User: What surface of pyrrolidone-carboxylate peptidase from Bdellovibrionota does this 72-residue minibinder cover?

Target: MKGLITCFEDFSSIKENTSRIVAEKLNLPFKVLPVSFSDCDKLISEDYDFIIQLGVAASRNIVTIERYAHNLAHSPKQSDNLGVTPFNKEVVEGAALCLETNIPFNDLNCLTGDWEWSYSAGTYVCNSLYFKSLQRFPQTKIIFIHLPYHLNQSEPKEALNKYSEIVLQTWNKLSNFS

Starting binder: MTKEERSERYFRKYLKYIRKAFKFARKGLADTPEGKSLHKKARKYYEKLRKVAKGDDDYDDDDDDDDDDDLQ

In silico complex, binder last:
């Protein structure tokens, strides 16, 4: 089984991106992706049996696991790191409206910790990466996990430990069934 | 409503119907009349999002049957 964790570089007002810190902390294979609507998926390849994609969601206070990627890029007030501000653009022109993760939901029922399912990864670069990846690699098991911004939490180090444990459980589950 | 307010409203309605459409698809019910109707409604609001982006934002054909929805 060959797995990959992806995380994102810092962007905008996010310093110490939680997704990168968690990826580094786990000491598992990982890649740091650009926060770019056009380039976010360029380091993704078909070499992997599964990919766990990590991103930070500063507005959330609980780990969320994303069921869907939407064919919508909408970020008129917050550019990506190349200055792009899409307004209701398709992520992939002419593709499906929405793609569901190709990991059976029952495979993740055993995960413990403070997490819940989410139905929208937003309309920023995280969702664009998720959609592009699912479309390009339909044979690869791909799941996106949004992590709260740890510096918004009362105990940032404990938050990082909790997030890392959920990601590690996901990795172990996918390694055993892939 | 402003362009951004219309965009948010259409996105919420799109999400409402696409979630229901996928729920039907997981049960094998995508090809039933109800399953097709849910996907068609999701596409309706998705296309409204595209019209806002293309500058056709002065026309709003919201149905009277569409209530405000706080489901997330």
């Amino acid at each position: 089984m060959k797995g990959l964790i992806t995380c994102f570089e810092d962007f905008s007002s996010i310093k110490e991106n939680t997704s990168r810190i968690v990826a580094e902390k786990l000491n598992l294979p990982f890649k740091v992706l650009p926060v770019s609507f056009s380039d976010c998926d360029k380091l993704i390849s078909e070499d992997y049996d599964f990919i766990i994609q990590l991103g930070v969601a500063a507005s959330r206070n609980i780990v969320t696991i994303e069921r869907y990627a939407h064919n919508l890029a909408h970020s008129p007030k917050q550019s990506d790191n190349l200055g792009v501000t899409p307004f209701n653009k398709e992520v992939v022109e002419g593709a499906a409206l929405c793609l569901e993760t190709n990991i059976p939901f029952n495979d993740l029922n055993c995960l413990t910790g403070d997490w819940e399912w989410s139905y929208s990864a937003g309309t920023y670069v995280c969702n664009s990466l998720y959609f592009k990846s699912l479309q390009r690699f339909p044979q690869t098991k791909i799941i996106f996990i949004h992590l709260p911004y740890h510096l918004n939490q009362s105990e940032p180090k404990e938050a990082l430990n909790k997030y890392s444990e959920i990601v590690l459980q996901t990795w172990n589950k996918l390694s055993n069934f892939s | 409503m402003t362009k951004e307010e219309r965009s948010e409203r259409y996105f919420r309605k799109y999400l409402k119907y696409i979630r229901k459409a996928f729920k039907f698809a997981r049960k094998g019910l995508a090809d039933t009349p109800e399953g097709k109707s849910l996907h068609k409604k999701a596409r309706k609001y998705y296309e409204k999002l595209r019209k806002v982006a293309k500058g056709d934002d002065d026309y709003d054909d919201d149905d009277d049957d569409d209530d405000d929805d706080d489901l997330q």

Model: Mostly loops and strands. The binder's first helix runs across the target's Y68, H70, L72, C98, E100 and Y119, while its second lies along F87, N88, E90 and L97. All structures and binding changes here are computed, and none is confirmed by measurement.

User: The binder's F22 rests against the target's Y68, C98 and E100, and its L49 against L72 and N88. Is binding preserved with F to M at position 22 and L to F at position 49?

Model: No, predicted binding is greatly reduced, so the starting design remains the parent sequence, the one each step builds on. M22 keeps only Y68, F49 adds the target's H74, and the binder's E4 loses its hydrogen bond to H74. The new ring may crowd that area.

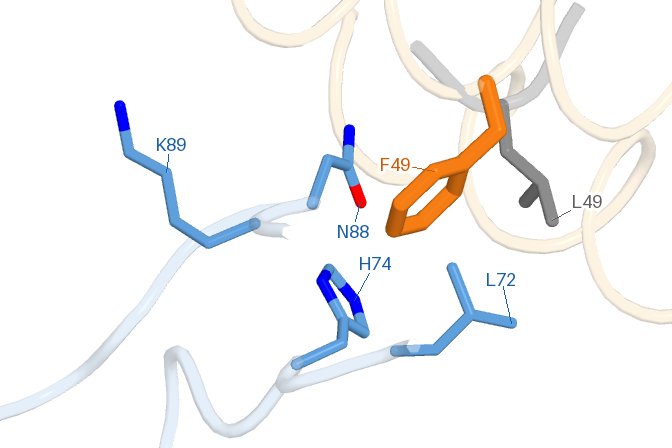
L to F at position 49 near L72, H74 and N88, with the old side chain gray, the new one orange and target residues blue. Only one of the repeated predictions is pictured each time, with dashes for its possible hydrogen bonds; some don't hold up in repeat predictions, and the text doesn't count them.

User: Take F to M at position 22 again, with K to E at position 54, which has no lasting target contact. True or false: this makes a weaker binder.

Model: False, it is predicted to be stronger, and both mutations enter the parent sequence. Flexible M22 fits against the target's Y68 and C98, while E54 makes no lasting contact. Neither can take sole credit, but the result casts suspicion on F49 in the previous step.

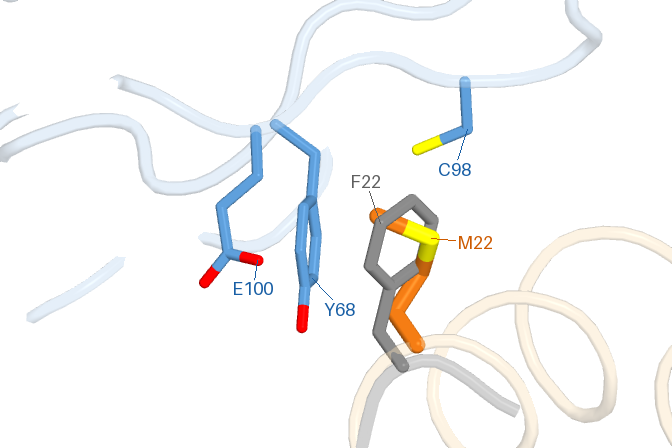
F to M at position 22, beside the target's Y68, C98 and E100.

User: The binder's I18 touches the target's L97 and C98, next to M22. Would I to S at position 18 and M to V at position 22 hurt its grip?

Model: Yes, predicted binding weakens sharply, and no reliable placement emerges. Shortening both side chains probably strips away the nonpolar cover over C98. The parent sequence stays.

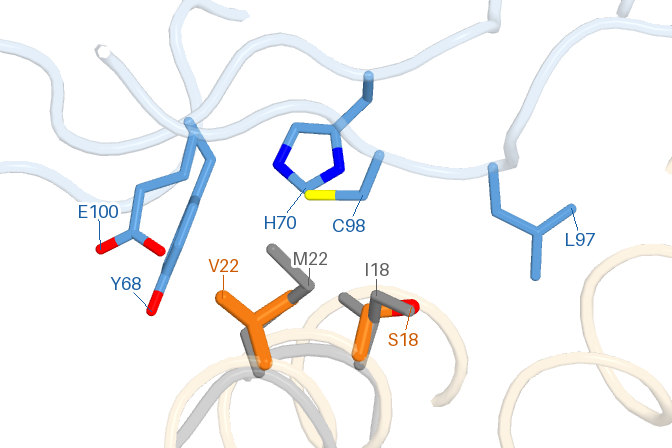
I to S at position 18 and M to V at position 22, laid onto the earlier pose near the target's Y68, L97 and C98.

User: The binder's K3 touches the target's F87, S7 hydrogen-bonds to N88, and R50 lies against E90. Rate K to M at position 3, S to A at position 7 and R to H at position 50.

Model: Very harmful, by prediction, so none is kept. M3 retains F87, and H50 touches K89 and E90 and bonds to the N88 backbone. But A7 only grazes N88, and the binder's V52 loses F87. Losing the serine hydroxyl, or the positive charge near E90, may explain it.

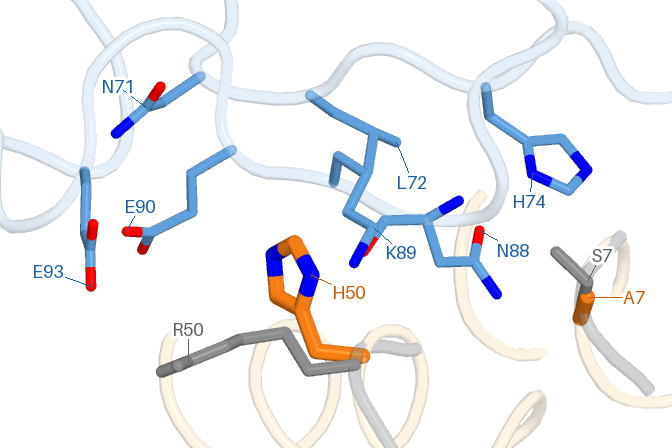
S to A at position 7 and R to H at position 50, near the target's N88, K89 and E90.

User: The binder's R26 forms a salt bridge with the target's E100, bonds to Y68 and touches F105, though it sits near positive R67. L49 touches N88 and bonds to it through its own backbone. So if I introduce R to E at position 26 and L to Y at position 49, does binding go down?

Model: Yes, it is predicted to drop steeply, with no dependable pose, and both are discarded. Glutamate might suit R67, but would probably repel E100. Tyrosine also puts a bulky ring back at position 49.

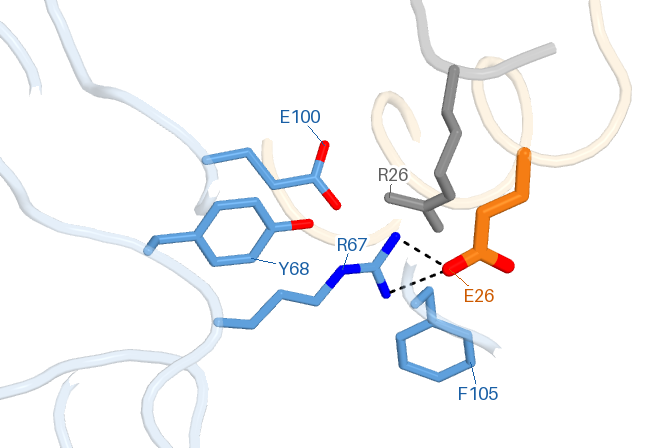
R to E at position 26, near the target's R67, Y68, E100 and F105.

User: The binder's L15 contacts the target's H70 and S120, R19 contacts Y119, and R50 contacts E90. Would L to Q at position 15, R to E at position 19 and R to Y at position 50 hurt how it sticks?

Model: Yes, they're predicted to hurt badly, leaving the binding arrangement uncertain. A nonpolar contact turns polar and two positive charges vanish, and any of these could matter. Nothing carries forward.

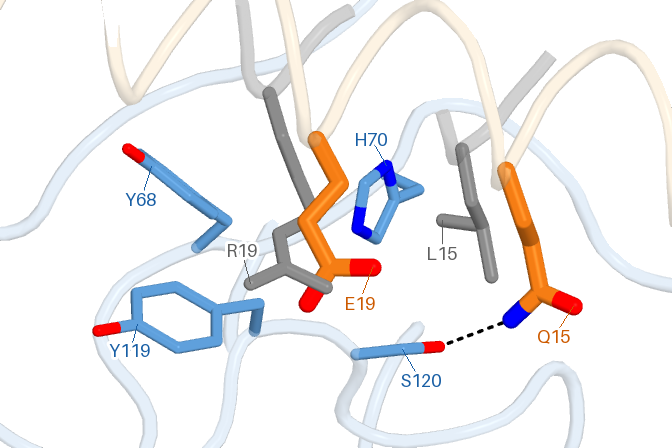
L to Q at position 15 and R to E at position 19, near the target's H70, Y119 and S120.

User: The binder's F11 sits against the target's L72 and T123, with K3 at F87 and R19 at Y119. Is binding preserved with K to R at position 3, F to Y at position 11 and R to Q at position 19?

Model: Yes, essentially preserved in the prediction, so the parent sequence stands. R3 keeps F87, Y11 keeps both partners and adds a hydrogen bond to S120, and Q19 touches Y68 as well as Y119. Position 19 apparently needs no positive charge.

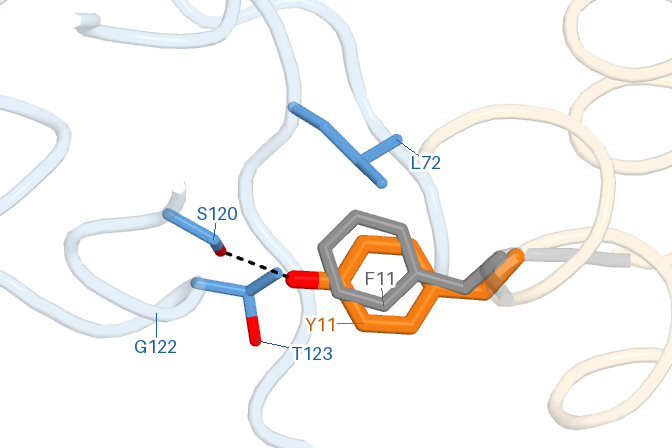
F to Y at position 11, beside the target's L72, S120 and T123.

User: The binder's E4 has no lasting contact in this parent sequence, and L15 meets the target's H70 and S120. True or false: E to N at position 4 with L to S at position 15 weakens binding.

Model: True, it is predicted to become weaker, and neither is kept. N4 just brushes F87, while S15 loses both partners. Serine is probably too short to replace leucine.

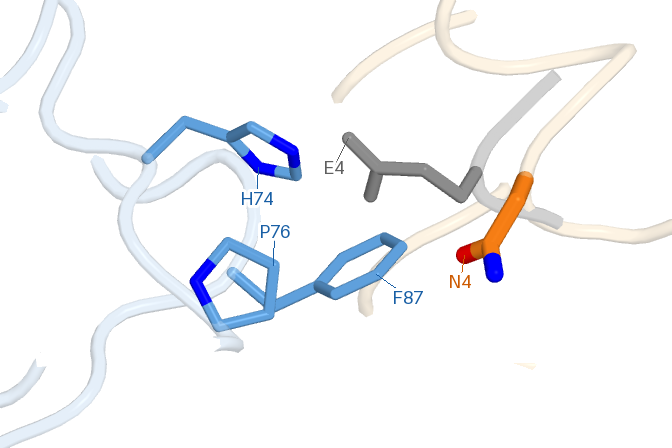
E to N at position 4, near the target's H74, P76 and F87.

User: With E4 free, R19 at the target's Y119 and M22 at Y68 and C98, would E to V at position 4, R to I at position 19 and M to V at position 22 hurt the grip?

Model: Yes, modelled binding weakens greatly, so the parent sequence stays. V4 skims K77 and I19 keeps Y119, but V22 loses C98, and the binder's R26 loses its Y68 bond and F105 contact. Valine may lack the reach needed at position 22.

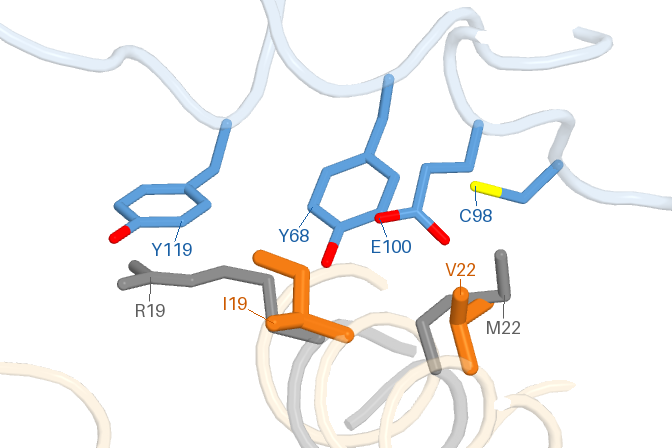
R to I at position 19 and M to V at position 22, near the target's Y68, C98 and Y119.

User: The binder's Y46 hydrogen-bonds to the target's E90 and N71 backbone and touches L97. K3 meets F87, and S7 bonds to N88. Rate K to R at position 3, S to M at position 7 and Y to F at position 46.

Model: Strongly harmful, as computed, and not kept. R3 loses F87, M7 trades the N88 bond for contact with H74, and F46 touches L72 and L97 but forms neither bond. The binder's L15, I18 and M22 also lose contacts. The two missing hydroxyls likely help align the helices on the target.

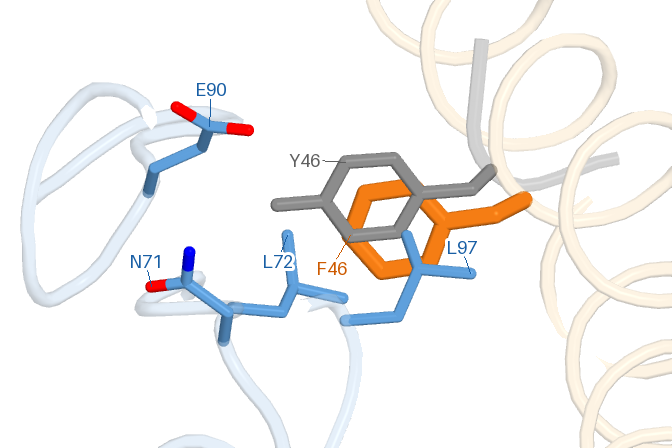
Y to F at position 46, near the target's N71, L72, E90 and L97.

User: The binder's L49 lies against the target's N88, and R50 against E90. If I introduce L to N at position 49 and R to Y at position 50, does binding go down?

Model: Yes, it falls a long way in the prediction, and both are dropped. N49 gains a side-chain hydrogen bond to N88, but Y50 leaves E90 and scarcely reaches N88. The new bond seemingly cannot offset the lost nonpolar surface and charge.

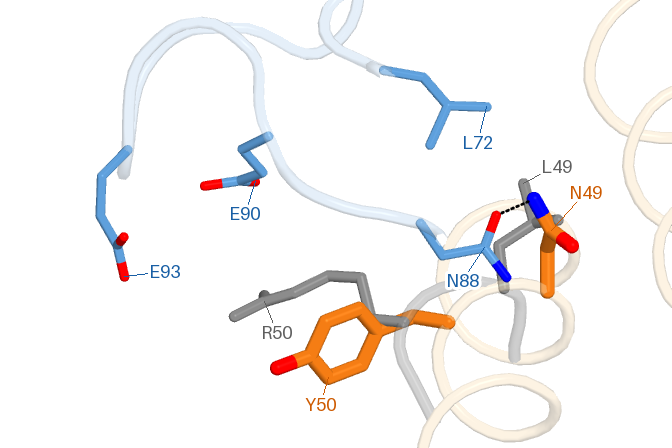
L to N at position 49 and R to Y at position 50, near the target's L72, N88 and E90.

User: The binder's Y46 bonds to the target's N71 and E90, L49 meets N88, and A53 touches F87. Would Y to H at position 46, L to M at position 49 and A to G at position 53 hurt binding?

Model: No, the predictions show no real effect, and the parent sequence is unchanged. H46 keeps the N71 backbone bond and touches E90 and L97, M49 contacts L72 and N88, and G53 grazes F87 and N88. Histidine and methionine probably preserve enough of the original chemistry.

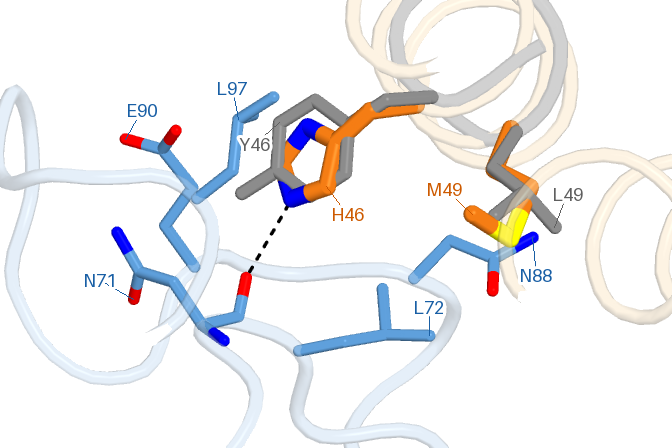
Y to H at position 46 and L to M at position 49, near the target's N71, L72, N88 and E90.

User: The binder's V52 touches the target's F87, with L15 at H70 and S120 and L49 at N88. Is binding preserved with L to N at position 15, L to S at position 49 and V to I at position 52?

Model: No, predicted binding is heavily reduced, with no trustworthy pose, so none is retained. Turning a leucine on each helix small and polar seems a likelier cause than the conservative isoleucine.

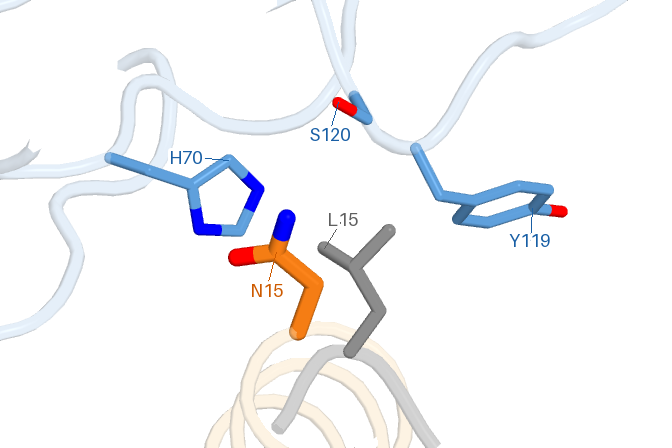
L to N at position 15, laid onto the earlier pose near the target's H70, Y119 and S120.

User: The binder's H39 only brushes the target's L97, while M22 meets Y68 and C98 and A53 meets F87. True or false: M to K at position 22, H to Y at position 39 and A to G at position 53 weaken binding.

Model: False; predicted binding barely shifts, and the parent sequence stays. K22 keeps both partners, Y39 settles against L97 as the binder's I18 leaves it, and G53 touches the target only lightly. Lysine's long carbon chain probably stands in for methionine.

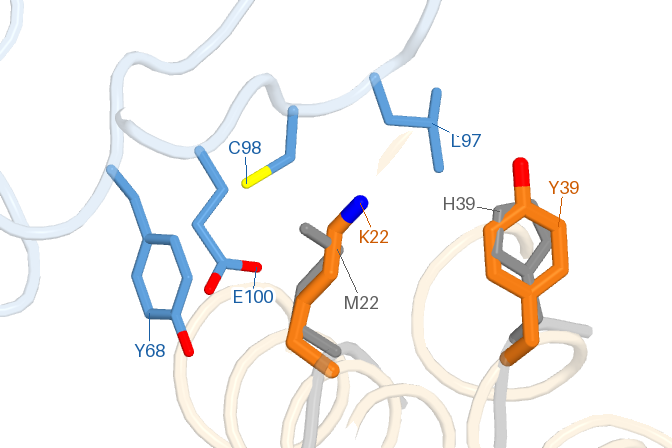
M to K at position 22 and H to Y at position 39, near the target's Y68, L97 and C98.

User: With S7 bonded to the target's N88, M22 at Y68 and C98, and H39 grazing L97, would S to Q at position 7, M to Y at position 22 and H to M at position 39 hurt the grip?

Model: Yes, predicted binding is far weaker, so they are set aside. The binder adopts another pose: Q7 bonds to the backbone of W117 and Y119, Y22 moves to N71, E90 and L97, and M39 meets N88. These contacts don't reveal which mutation drives the shift.

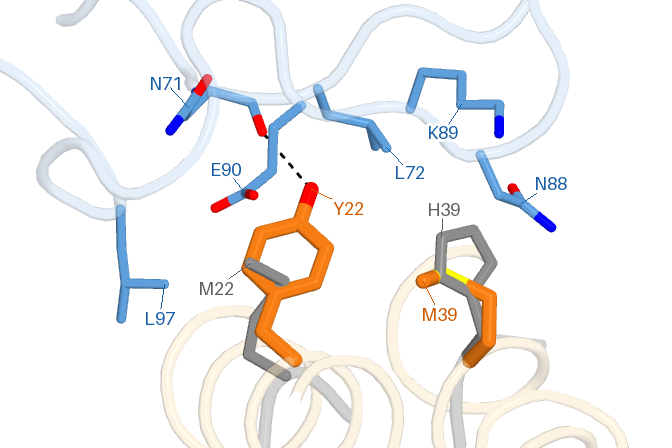
M to Y at position 22 and H to M at position 39, with the old binder laid onto the new pose near the target's N71, N88, E90 and L97.

User: The binder's R19 touches the target's Y119, V52 touches F87, and K44 has no lasting contact. Rate R to H at position 19, K to F at position 44 and V to L at position 52.

Model: Beneficial, by prediction, and all three are kept. H19 touches both Y68 and Y119 and hydrogen-bonds to Y68, L52 keeps F87, and the binder's A53 regains N88. F44 makes no lasting contact. A polar ring plausibly suits the two tyrosines, though no variant isolates its effect.

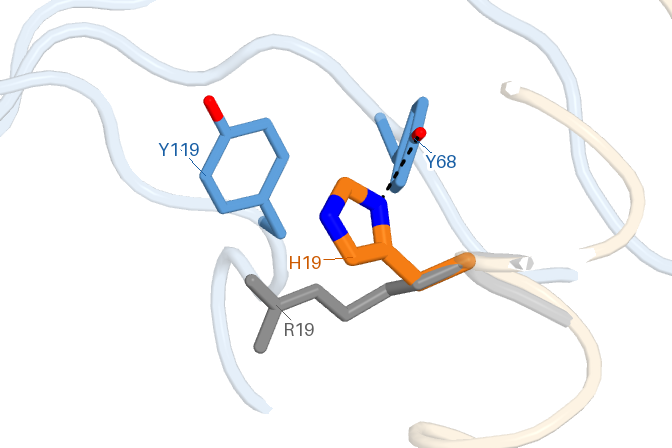
R to H at position 19, beside the target's Y68 and Y119.

User: Which design is best overall?

Model: That one, with H19, M22, F44, L52 and E54. It is predicted to bind far better than the start, and its modelled interface is well defined.

Final binder: MTKEERSERYFRKYLKYIHKAMKFARKGLADTPEGKSLHKKARFYYEKLRKLAEGDDDYDDDDDDDDDDDLQ

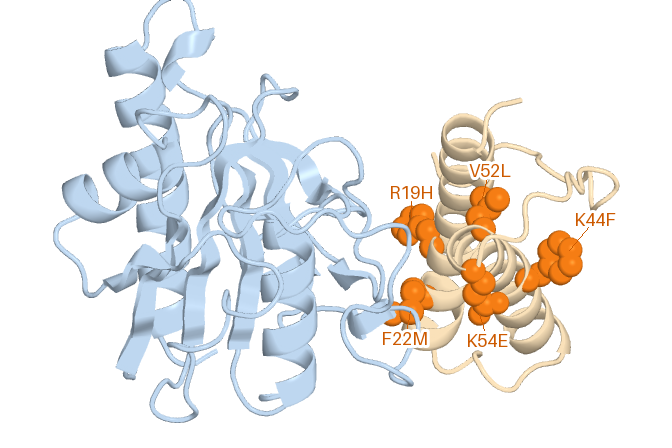
The final complex, with the target pale blue, the binder pale orange and side chains that differ from the start as orange spheres.

User: So what does this target want from a binder?

Model: Every step combines mutations, so individual preferences are inferences. On the first helix, the predictions favor a small hydrogen-bonding residue at 7 for the target's N88, an aromatic at 11 for L72 and T123, and sizeable nonpolar residues at 15 and 18 for H70, L97 and C98. They favor histidine at 19 for Y68 and Y119, a long flexible chain at 22 for Y68 and C98, and arginine at 26 for E100. The binder's Y14, never varied, bonds to H70 and the L97 backbone.

On the second helix, they favor a hydrogen-bonding ring at 46 for the target's N71 backbone, leucine or methionine at 49 for N88, arginine at 50 beside E90, and leucine at 52 for F87.

They argue against polar residues at 15, valine at 22, and rings or small polar residues at 49. They also argue against reversing the charge at 26, or giving up the hydrogen bonds at 7 and 46.